User: Which surface of the target does this antibody Fv cover? The target is an acylphosphatase from Halobacteroidaceae.

Target sequence: MSTTSAIKAVVKGRVQGVGYRAFTHQKATKLGLRGYVRSSDGNEVEVIAEGEKESLEELVDLLETGPTRAEINEVKWEWIDATDDYIRFAIKY

Starting Fv: VH: QVQLVQSGAEVKKPGASVKVSCKAFGYTSTSYFMHWVRQAPGQGLEWVGWIYPSDGMTNYAQKFQGRVTMTRDTSISTAYMELSRLRSDDTAVYYCARKSAPIKAADIWGQGTMVTVSS VL: DIQMTQSPSSVSASVGDRVTIACRASESINTKVNWYQQRPGKAPQLLIYANSNLQSGVPSRFSGSGSGTDFTLTINSLQPEDFATYYCQQFYGRYATFGGGTKLEIK

Modelled complex:
């Protein structure tokens, strides 16, 4: 039985060109989470993360905070089924 | 039992500094943002800033930039707020408050530390 | 900076009354509006989080509602222990903002 949880998050606002992906990578890695962060069309960033439920809740709070230069308008997120397909947390292009 | 215990009341002169401590009990302090909020006598709540104890990341309200420093000692689960160049209008009760990640609200508050600034 | 404006600044009401307190954000935000109760001489206590969810132990006579920039705390059937000051608050990105407070006095 898997104890792994997962989330999908979409972050809207001034979140590209402000170090958001590097911030997310650093925090998710330190939390022991796996998955990815990438820029998507518009001024959005997409995050998929898998791991411990409590660490994922902490990641969401960090996503809503962001790095100094970011302006976060909205973080839409949801619990999703874990795939267990990721071996690390990566920045995707 | 989860609680935050703050250091005792302080009386300071204008121009001095004060350092208030906030010790966390009953939870893992590195997993939660710690906020500082002050309240002048008869006035409302005013946000001062936050620290994320895991790595020491901070953010301060613009009004306090350059005068406030927030630090922590994770070995004793304690956060600190230091306010310098005190003025009489810094007289207030200073609260620490934990932000709960699941509910995104300040669910645990310290008892408050009265700081009085008078000549 | 996002401002949170509360109204009224004070209200006087009788036990059993329905009281409504308003909070307005200066711009539309992804709102996790929280409400706190502060009794005289005490630290604030969380009452409602994420706009409409009651914190554990809070009586069901308290409710929160709203959308966009306008939010409301409602107290149905006011009790003597409810006289206190109420604050709305939000966390927005890297900042937090409190409303100015509403003092509820019982006639």
């Amino acid at each position: 039985m898997s104890t792994t949880s997962a989330i999908k998050a979409v972050v809207k606002g001034r979140v590209q060109g402000v170090g958001y992906r590097a911030f997310t990578h650093q925090k998710a890695t330190k939390l022991g989470l796996r998955g990815y962060v990438r820029s998507s069309d518009g001024n959005e960033v997409e995050v998929i993360a898998e791991g411990e439920k409590e660490s994922l809740e902490e990641l969401v709070d960090l996503l809503e905070t962001g790095p100094t230069r970011a302006e976060i308008n909205e973080v839409k997120w949801e619990w999703i089924d874990a795939t267990d397909d990721y071996i690390r947390f990566a920045i995707k292009y | 039992q989860v609680q935050l215990v703050q250091s005792g009341a302080e009386v300071k002169k204008p121009g001095a500094s004060v350092k208030v401590s906030c010790k966390a009990f009953g939870y893992t302090s590195t997993s939660y943002f710690m906020h500082w909020v002050r309240q002048a006598p008869g006035q409302g709540l005013e946000w001062v800033g936050w620290i994320y104890p895991s790595d020491g990341m901070t953010n301060y309200a613009q009004k306090f930039q350059g005068r406030v420093t927030m630090t922590r000692d994770t070995s004793i689960s304690t956060a600190y707020m230091e306010l310098s160049r005190l003025r009489s209008d810094d007289t207030a009760v200073y609260y620490c408050a934990r932000k709960s990640a699941p509910i995104k609200a300040a669910d645990i508050w310290g008892q408050g530390t009265m700081v009085t600034v008078s000549s | 900076d996002i401002q949170m404006t509360q109204s009224p600044s004070s209200v006087s009401a009788s036990v059993g009354d329905r009281v409504t307190i308003a909070c307005r954000a200066s711009e539309s935000i992804n709102t996790k509006v929280n409400w706190y109760q502060q009794r005289p001489g005490k630290a604030p206590q969380l009452l409602i989080y994420a706009n409409s969810n009651l914190q554990s132990g809070v009586p069901s006579r308290f409710s929160g509602s709203g959308s966009g920039t306008d939010f409301t705390l409602t107290i149905n059937s006011l009790q003597p222990e409810d006289f206190a000051t109420y604050y709305c608050q939000q966390f927005y990105g890297r900042y937090a903002t409190f409303g100015g407070g509403t003092k509820l006095e019982i006639k």

Model: It covers an acidic helix carrying E57, E58, D61, L62, E64 and T65, the following loop from G66 to T68, and a neighboring helix with F23 and K27. Binder residues are marked HC for heavy chain or LC for light chain and numbered sequentially along each chain; unmarked residues are the target's. All structures here are modeled, and the effects on binding are estimates that no experiment has tested. Each variant is compared with the template, the best design so far.

User: What happens with HC F33S and LC Y92L together?

Model: HC F33 rests against D61, L62 and T65, while LC Y92 only grazes I72 and N73. Predicted affinity falls sharply, and the variant has no reliable pose. Losing the ring that covers the acidic helix is a plausible cause, but this pair cannot separate the two swaps.

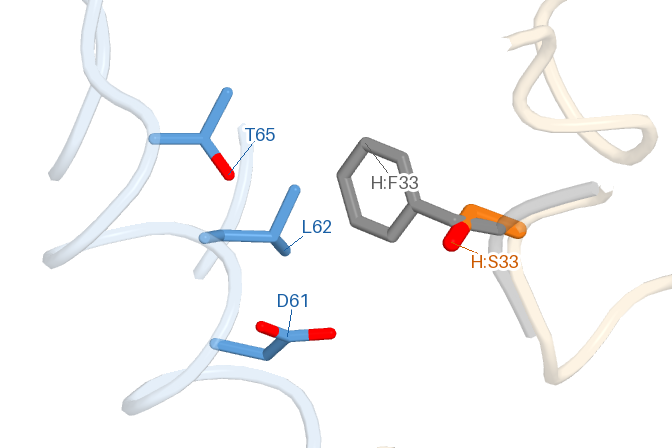
HC F33S is overlaid on the template's pose near D61, L62 and T65, with the old side chain gray, the new one orange and target residues blue. The close-ups each come from a single predicted structure, whose polar contacts are dashed; some don't hold up in repeat predictions, and the text doesn't count them.

User: What about HC K104M?

Model: HC K104, in CDR-H3, lies against E64 and forms a salt bridge with it. Predicted affinity is essentially unchanged, so the template stays. Methionine contacts D61 instead and adds a backbone hydrogen bond to it, as does HC I103, while HC K99 gains a salt bridge to E58. Hydrogen bonds from HC Y52 to E58 and LC R94 to G66 disappear, so gains and losses may cancel.

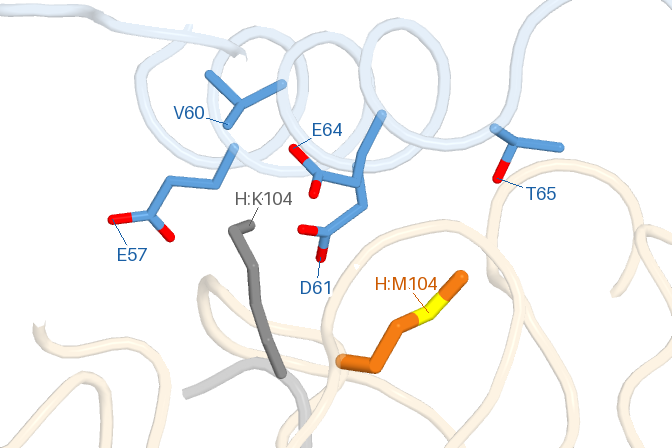
HC K104M is shown with E57, V60, D61, E64 and T65.

User: And HC Y52T?

Model: HC Y52, in CDR-H2, hydrogen-bonds to E58 and leans on E58 and L62. The swap is computed to be strongly unfavorable, with no dependable placement of the Fv. Threonine keeps a hydroxyl but is probably too short to reach E58 or cover L62.

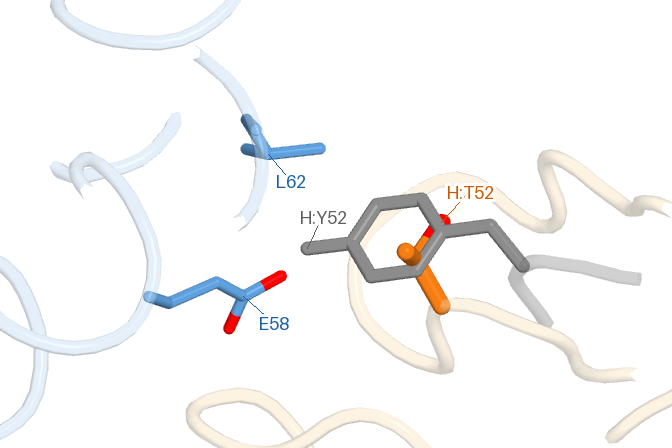
HC Y52T appears beside E58 and L62.

User: How does HC M57L fare?

Model: HC M57 sits against F23 and K27 on the neighboring helix. This variant comes out far behind in the prediction, and its pose is uncertain. Leucine is also hydrophobic, but its branched shape may not fit where the longer, flexible methionine does.

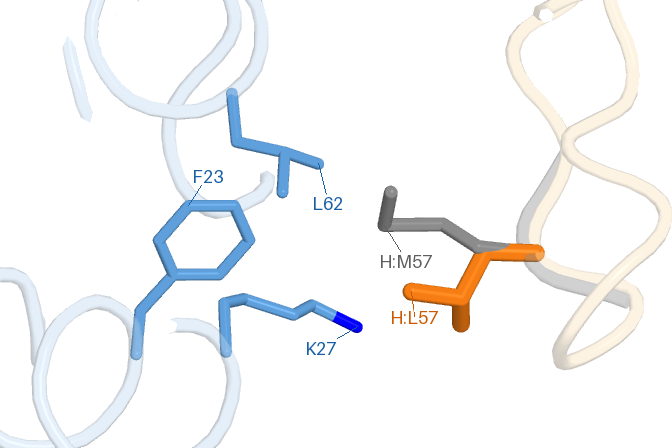
HC M57L is laid onto the template's pose near F23, K27 and L62.

User: What does HC K104R do?

Model: The template's lysine still pairs with E64. With arginine, predicted affinity rises greatly, and this variant becomes the template. HC R104 stays against E64, forms a salt bridge with D61, and hydrogen-bonds to T65 and the D61 backbone. Nearby, HC A101 now touches D61, and HC P102 reaches V60 and W77. The broad guanidinium group can engage several oxygens at once, which likely settles the whole loop against the helix.

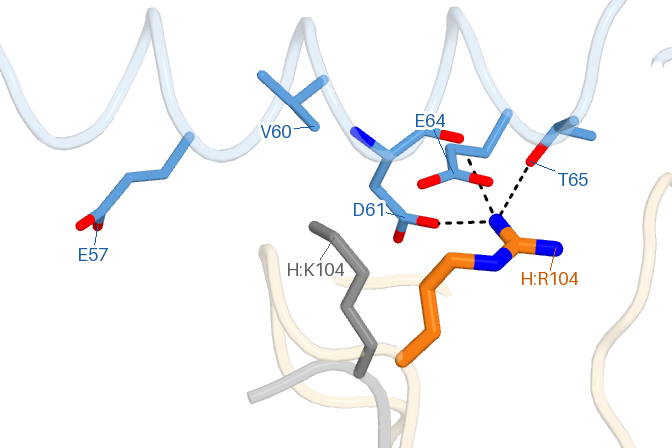
HC K104R is drawn with E57, V60, D61, E64 and T65.

User: What about LC R94L?

Model: LC R94, in CDR-L3, lies along T65, P67 and T68, hydrogen-bonding to T68 and the G66 backbone. Predicted affinity is much lower, and no trustworthy pose emerges. Backbone carbonyls at the end of a helix often lack partners, and a leucine side chain cannot donate hydrogen bonds, which may explain the loss.

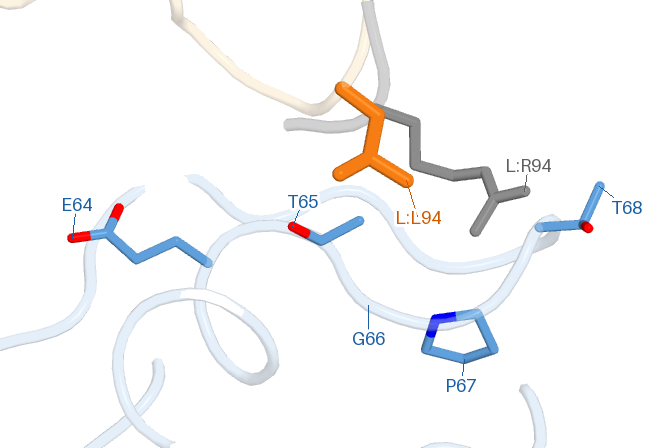
LC R94L is overlaid on the template's pose beside E64, T65, G66, P67 and T68.

User: And HC Y52F?

Model: The tyrosine contacts E58 and L62, with a hydrogen bond to E58. Predicted affinity drops steeply, leaving the binding geometry unresolved. Phenylalanine lacks only the hydroxyl, so that hydrogen bond appears important. Together with the threonine result, this suggests that the site needs a hydroxyl held at the reach of a ring.

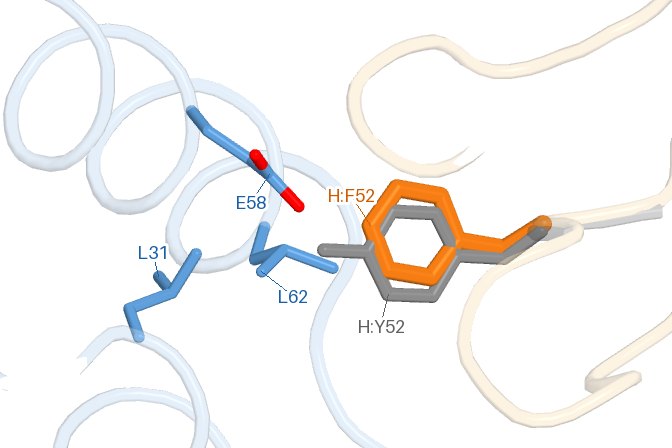
HC Y52F is shown near L31, E58 and L62.

User: What happens with HC S100Y?

Model: HC S100, in CDR-H3, only brushes D61. The swap is computed to be unfavorable. Tyrosine finds no lasting target contact, HC P102 loses V60 and W77, and HC R104 trades its D61 salt bridge for one with E64. Although HC K99 gains some contact with D61, the bulky ring seems to disturb the loop's fit.

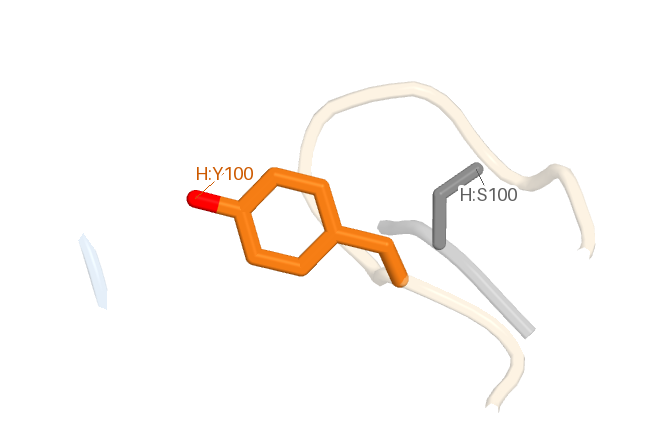
HC S100Y is shown with no target residue near enough to draw.

User: How do HC S54Q and LC N30R do together?

Model: HC S54 makes a backbone hydrogen bond to K30, and LC N30 has only slight contact with E74. The pair comes out well behind in the prediction and cannot be placed reliably. Longer side chains might crowd the rim of the interface, but the large loss cannot be assigned to either swap.

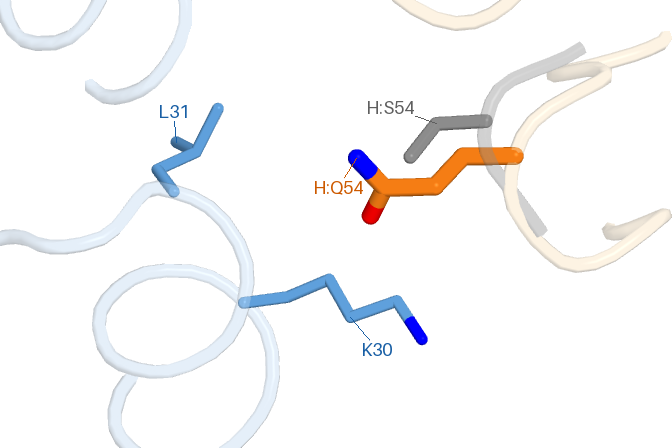
HC S54Q appears with K30 and L31.

User: What about HC D55L?

Model: HC D55, in CDR-H2, forms a salt bridge with K27. With leucine, predicted affinity is far lower and the pose is in doubt. The likely cost is replacing the lysine's charge partner with a hydrophobic group.

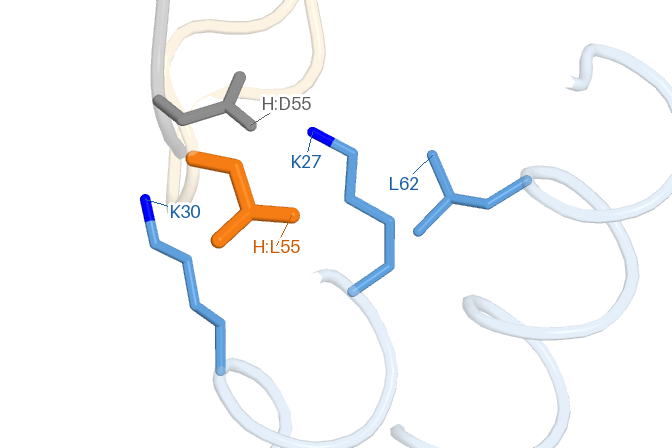
HC D55L is drawn near K27, K30 and L62.

User: And LC Y92L alone?

Model: In the current template, LC Y92 rests on N73 and hydrogen-bonds to its backbone. Leucine comes out ahead in the prediction and joins HC K104R in the template. It only skims I72 and N73, so the contacts do not explain the gain. The result does point to HC F33S as the likelier problem in the earlier pair, though the template has changed since.

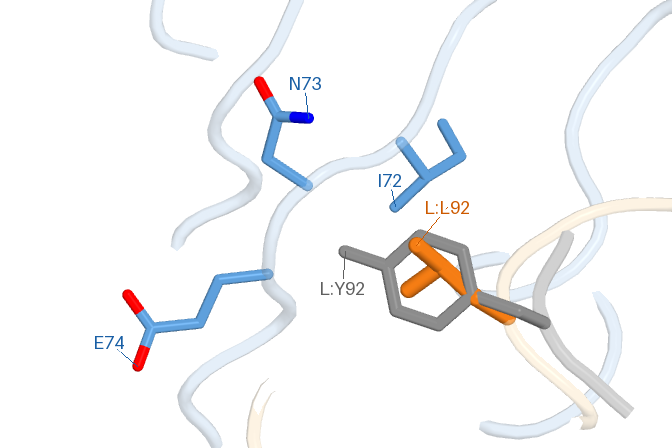
LC Y92L is shown beside I72, N73 and E74.

User: What does LC L92F do?

Model: LC L92 makes just those glancing contacts with I72 and N73. Predicted affinity falls a long way, so leucine stays. Phenylalanine does lie against N73, so more contact is not necessarily better. Both aromatic residues trail leucine, perhaps because a ring fits awkwardly at this edge.

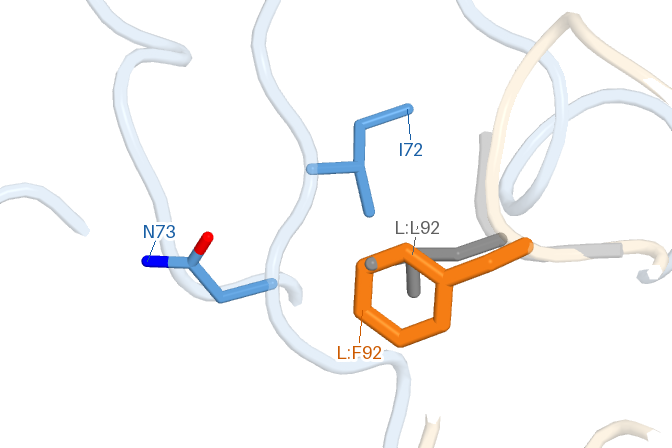
LC L92F appears next to I72 and N73.

User: What happens with HC S31R plus HC K99R?

Model: HC S31, in CDR-H1, hardly reaches E58, while HC K99 forms a salt bridge with D61. The pair is computed to be favorable, and both swaps enter the template. HC R31 forms salt bridges with E52 and E58, lies against E54 and E58, and hydrogen-bonds to S55. HC R99 keeps the D61 bridge and adds a hydrogen bond to T65, while HC A101 loses its D61 contact. Both arginines plausibly suit this acidic surface, but their shares of the gain are unknown.

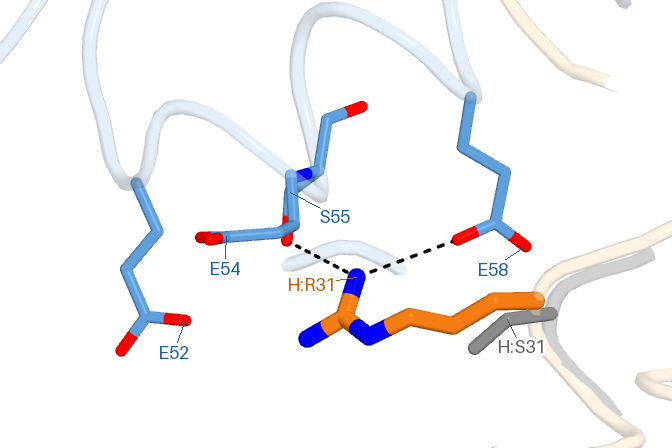
HC S31R is drawn with E52, E54, S55 and E58.

User: How about HC R31Y?

Model: HC R31 engages E52, E54, S55 and E58. Predicted affinity is lower with tyrosine, which only grazes S55 and E58. Because HC R99 is still present, this suggests that HC R31 contributes in its own right, probably through charge more than bulk.

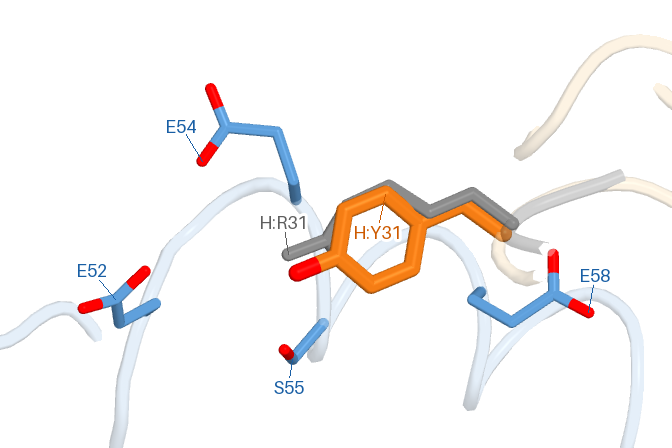
HC R31Y is shown among E52, E54, S55 and E58.

User: And HC D55E?

Model: The aspartate pairs with K27. Predicted affinity stays about level, and the template keeps HC D55. Glutamate contacts both K27 and K30 and forms salt bridges with each, while HC M57 loses touch with K27. Set beside the leucine result, this implies that negative charge matters here more than length.

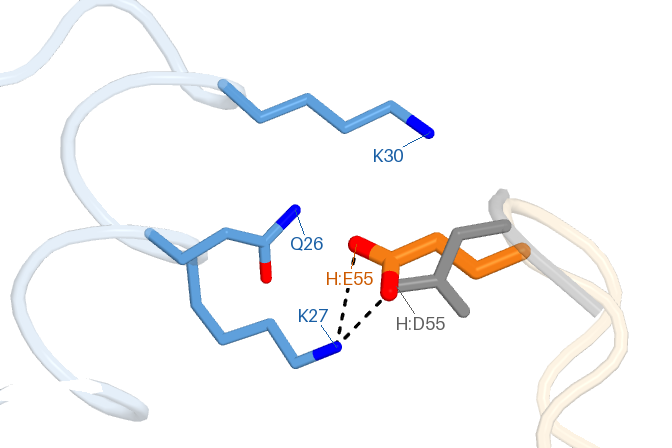
HC D55E appears with Q26, K27 and K30.

User: What about HC Y52N?

Model: HC Y52 still covers E58 and L62 and hydrogen-bonds to E58. The variant comes out far behind in the prediction, without a credible pose. Asparagine can donate a hydrogen bond but, like threonine, probably lacks the necessary reach and surface.

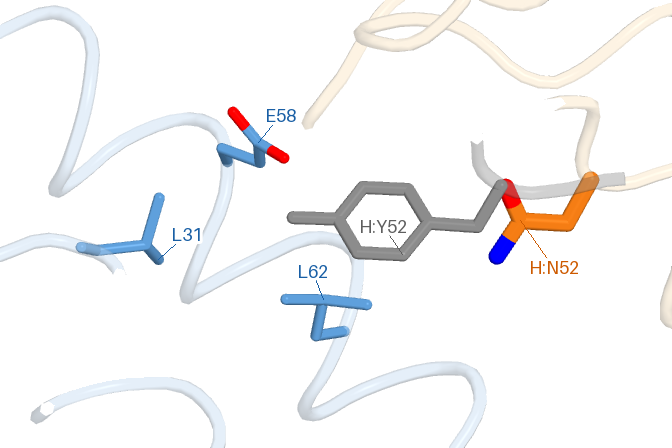
HC Y52N is drawn beside L31, E58 and L62.

User: Which design is best overall?

Model: The one carrying HC S31R, HC K99R, HC K104R and LC Y92L. Its predicted affinity is much higher than the starting Fv's, and its interface is modeled with confidence. In that model, HC R104 forms salt bridges with both D61 and E64, and LC K32 also pairs with E64.

Final Fv: VH: QVQLVQSGAEVKKPGASVKVSCKAFGYTSTRYFMHWVRQAPGQGLEWVGWIYPSDGMTNYAQKFQGRVTMTRDTSISTAYMELSRLRSDDTAVYYCARRSAPIRAADIWGQGTMVTVSS VL: DIQMTQSPSSVSASVGDRVTIACRASESINTKVNWYQQRPGKAPQLLIYANSNLQSGVPSRFSGSGSGTDFTLTINSLQPEDFATYYCQQFLGRYATFGGGTKLEIK

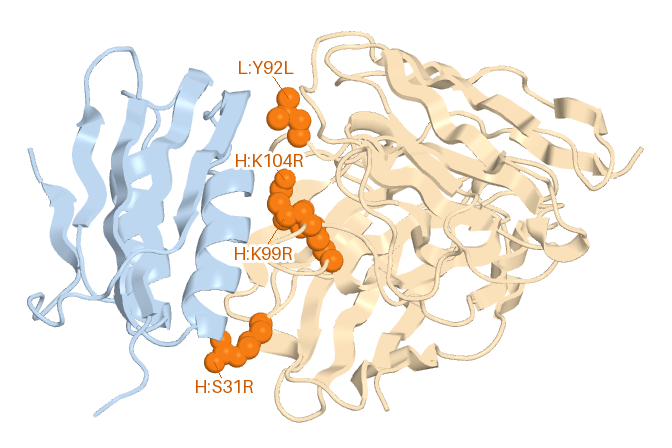
The whole final complex shows the target in pale blue and the binder in pale orange, with side chains that differ from the start as orange spheres.

User: What does this target want from a binder?

Model: The predictions favor positive side chains that can make several hydrogen bonds along the acidic helix. HC R104 at D61, E64 and T65 is the clearest case, joined by HC R31 at E52 and E58 and by LC R94 at the loop after the helix. HC R99 fits the pattern, though it is never assessed alone. The neighboring helix calls for the opposite charge, with HC D55 or HC E55 facing K27.

Between these charges, the predictions favor HC Y52 with both ring and hydroxyl, flexible HC M57 against F23, and probably aromatic HC F33 over L62 and T65. At the edge, they prefer LC L92 to either aromatic residue tried. They disfavor a bulky ring in place of HC S100 and leucine in place of HC D55 or LC R94, and even conservative swaps at HC Y52 and HC M57 carry a large predicted cost.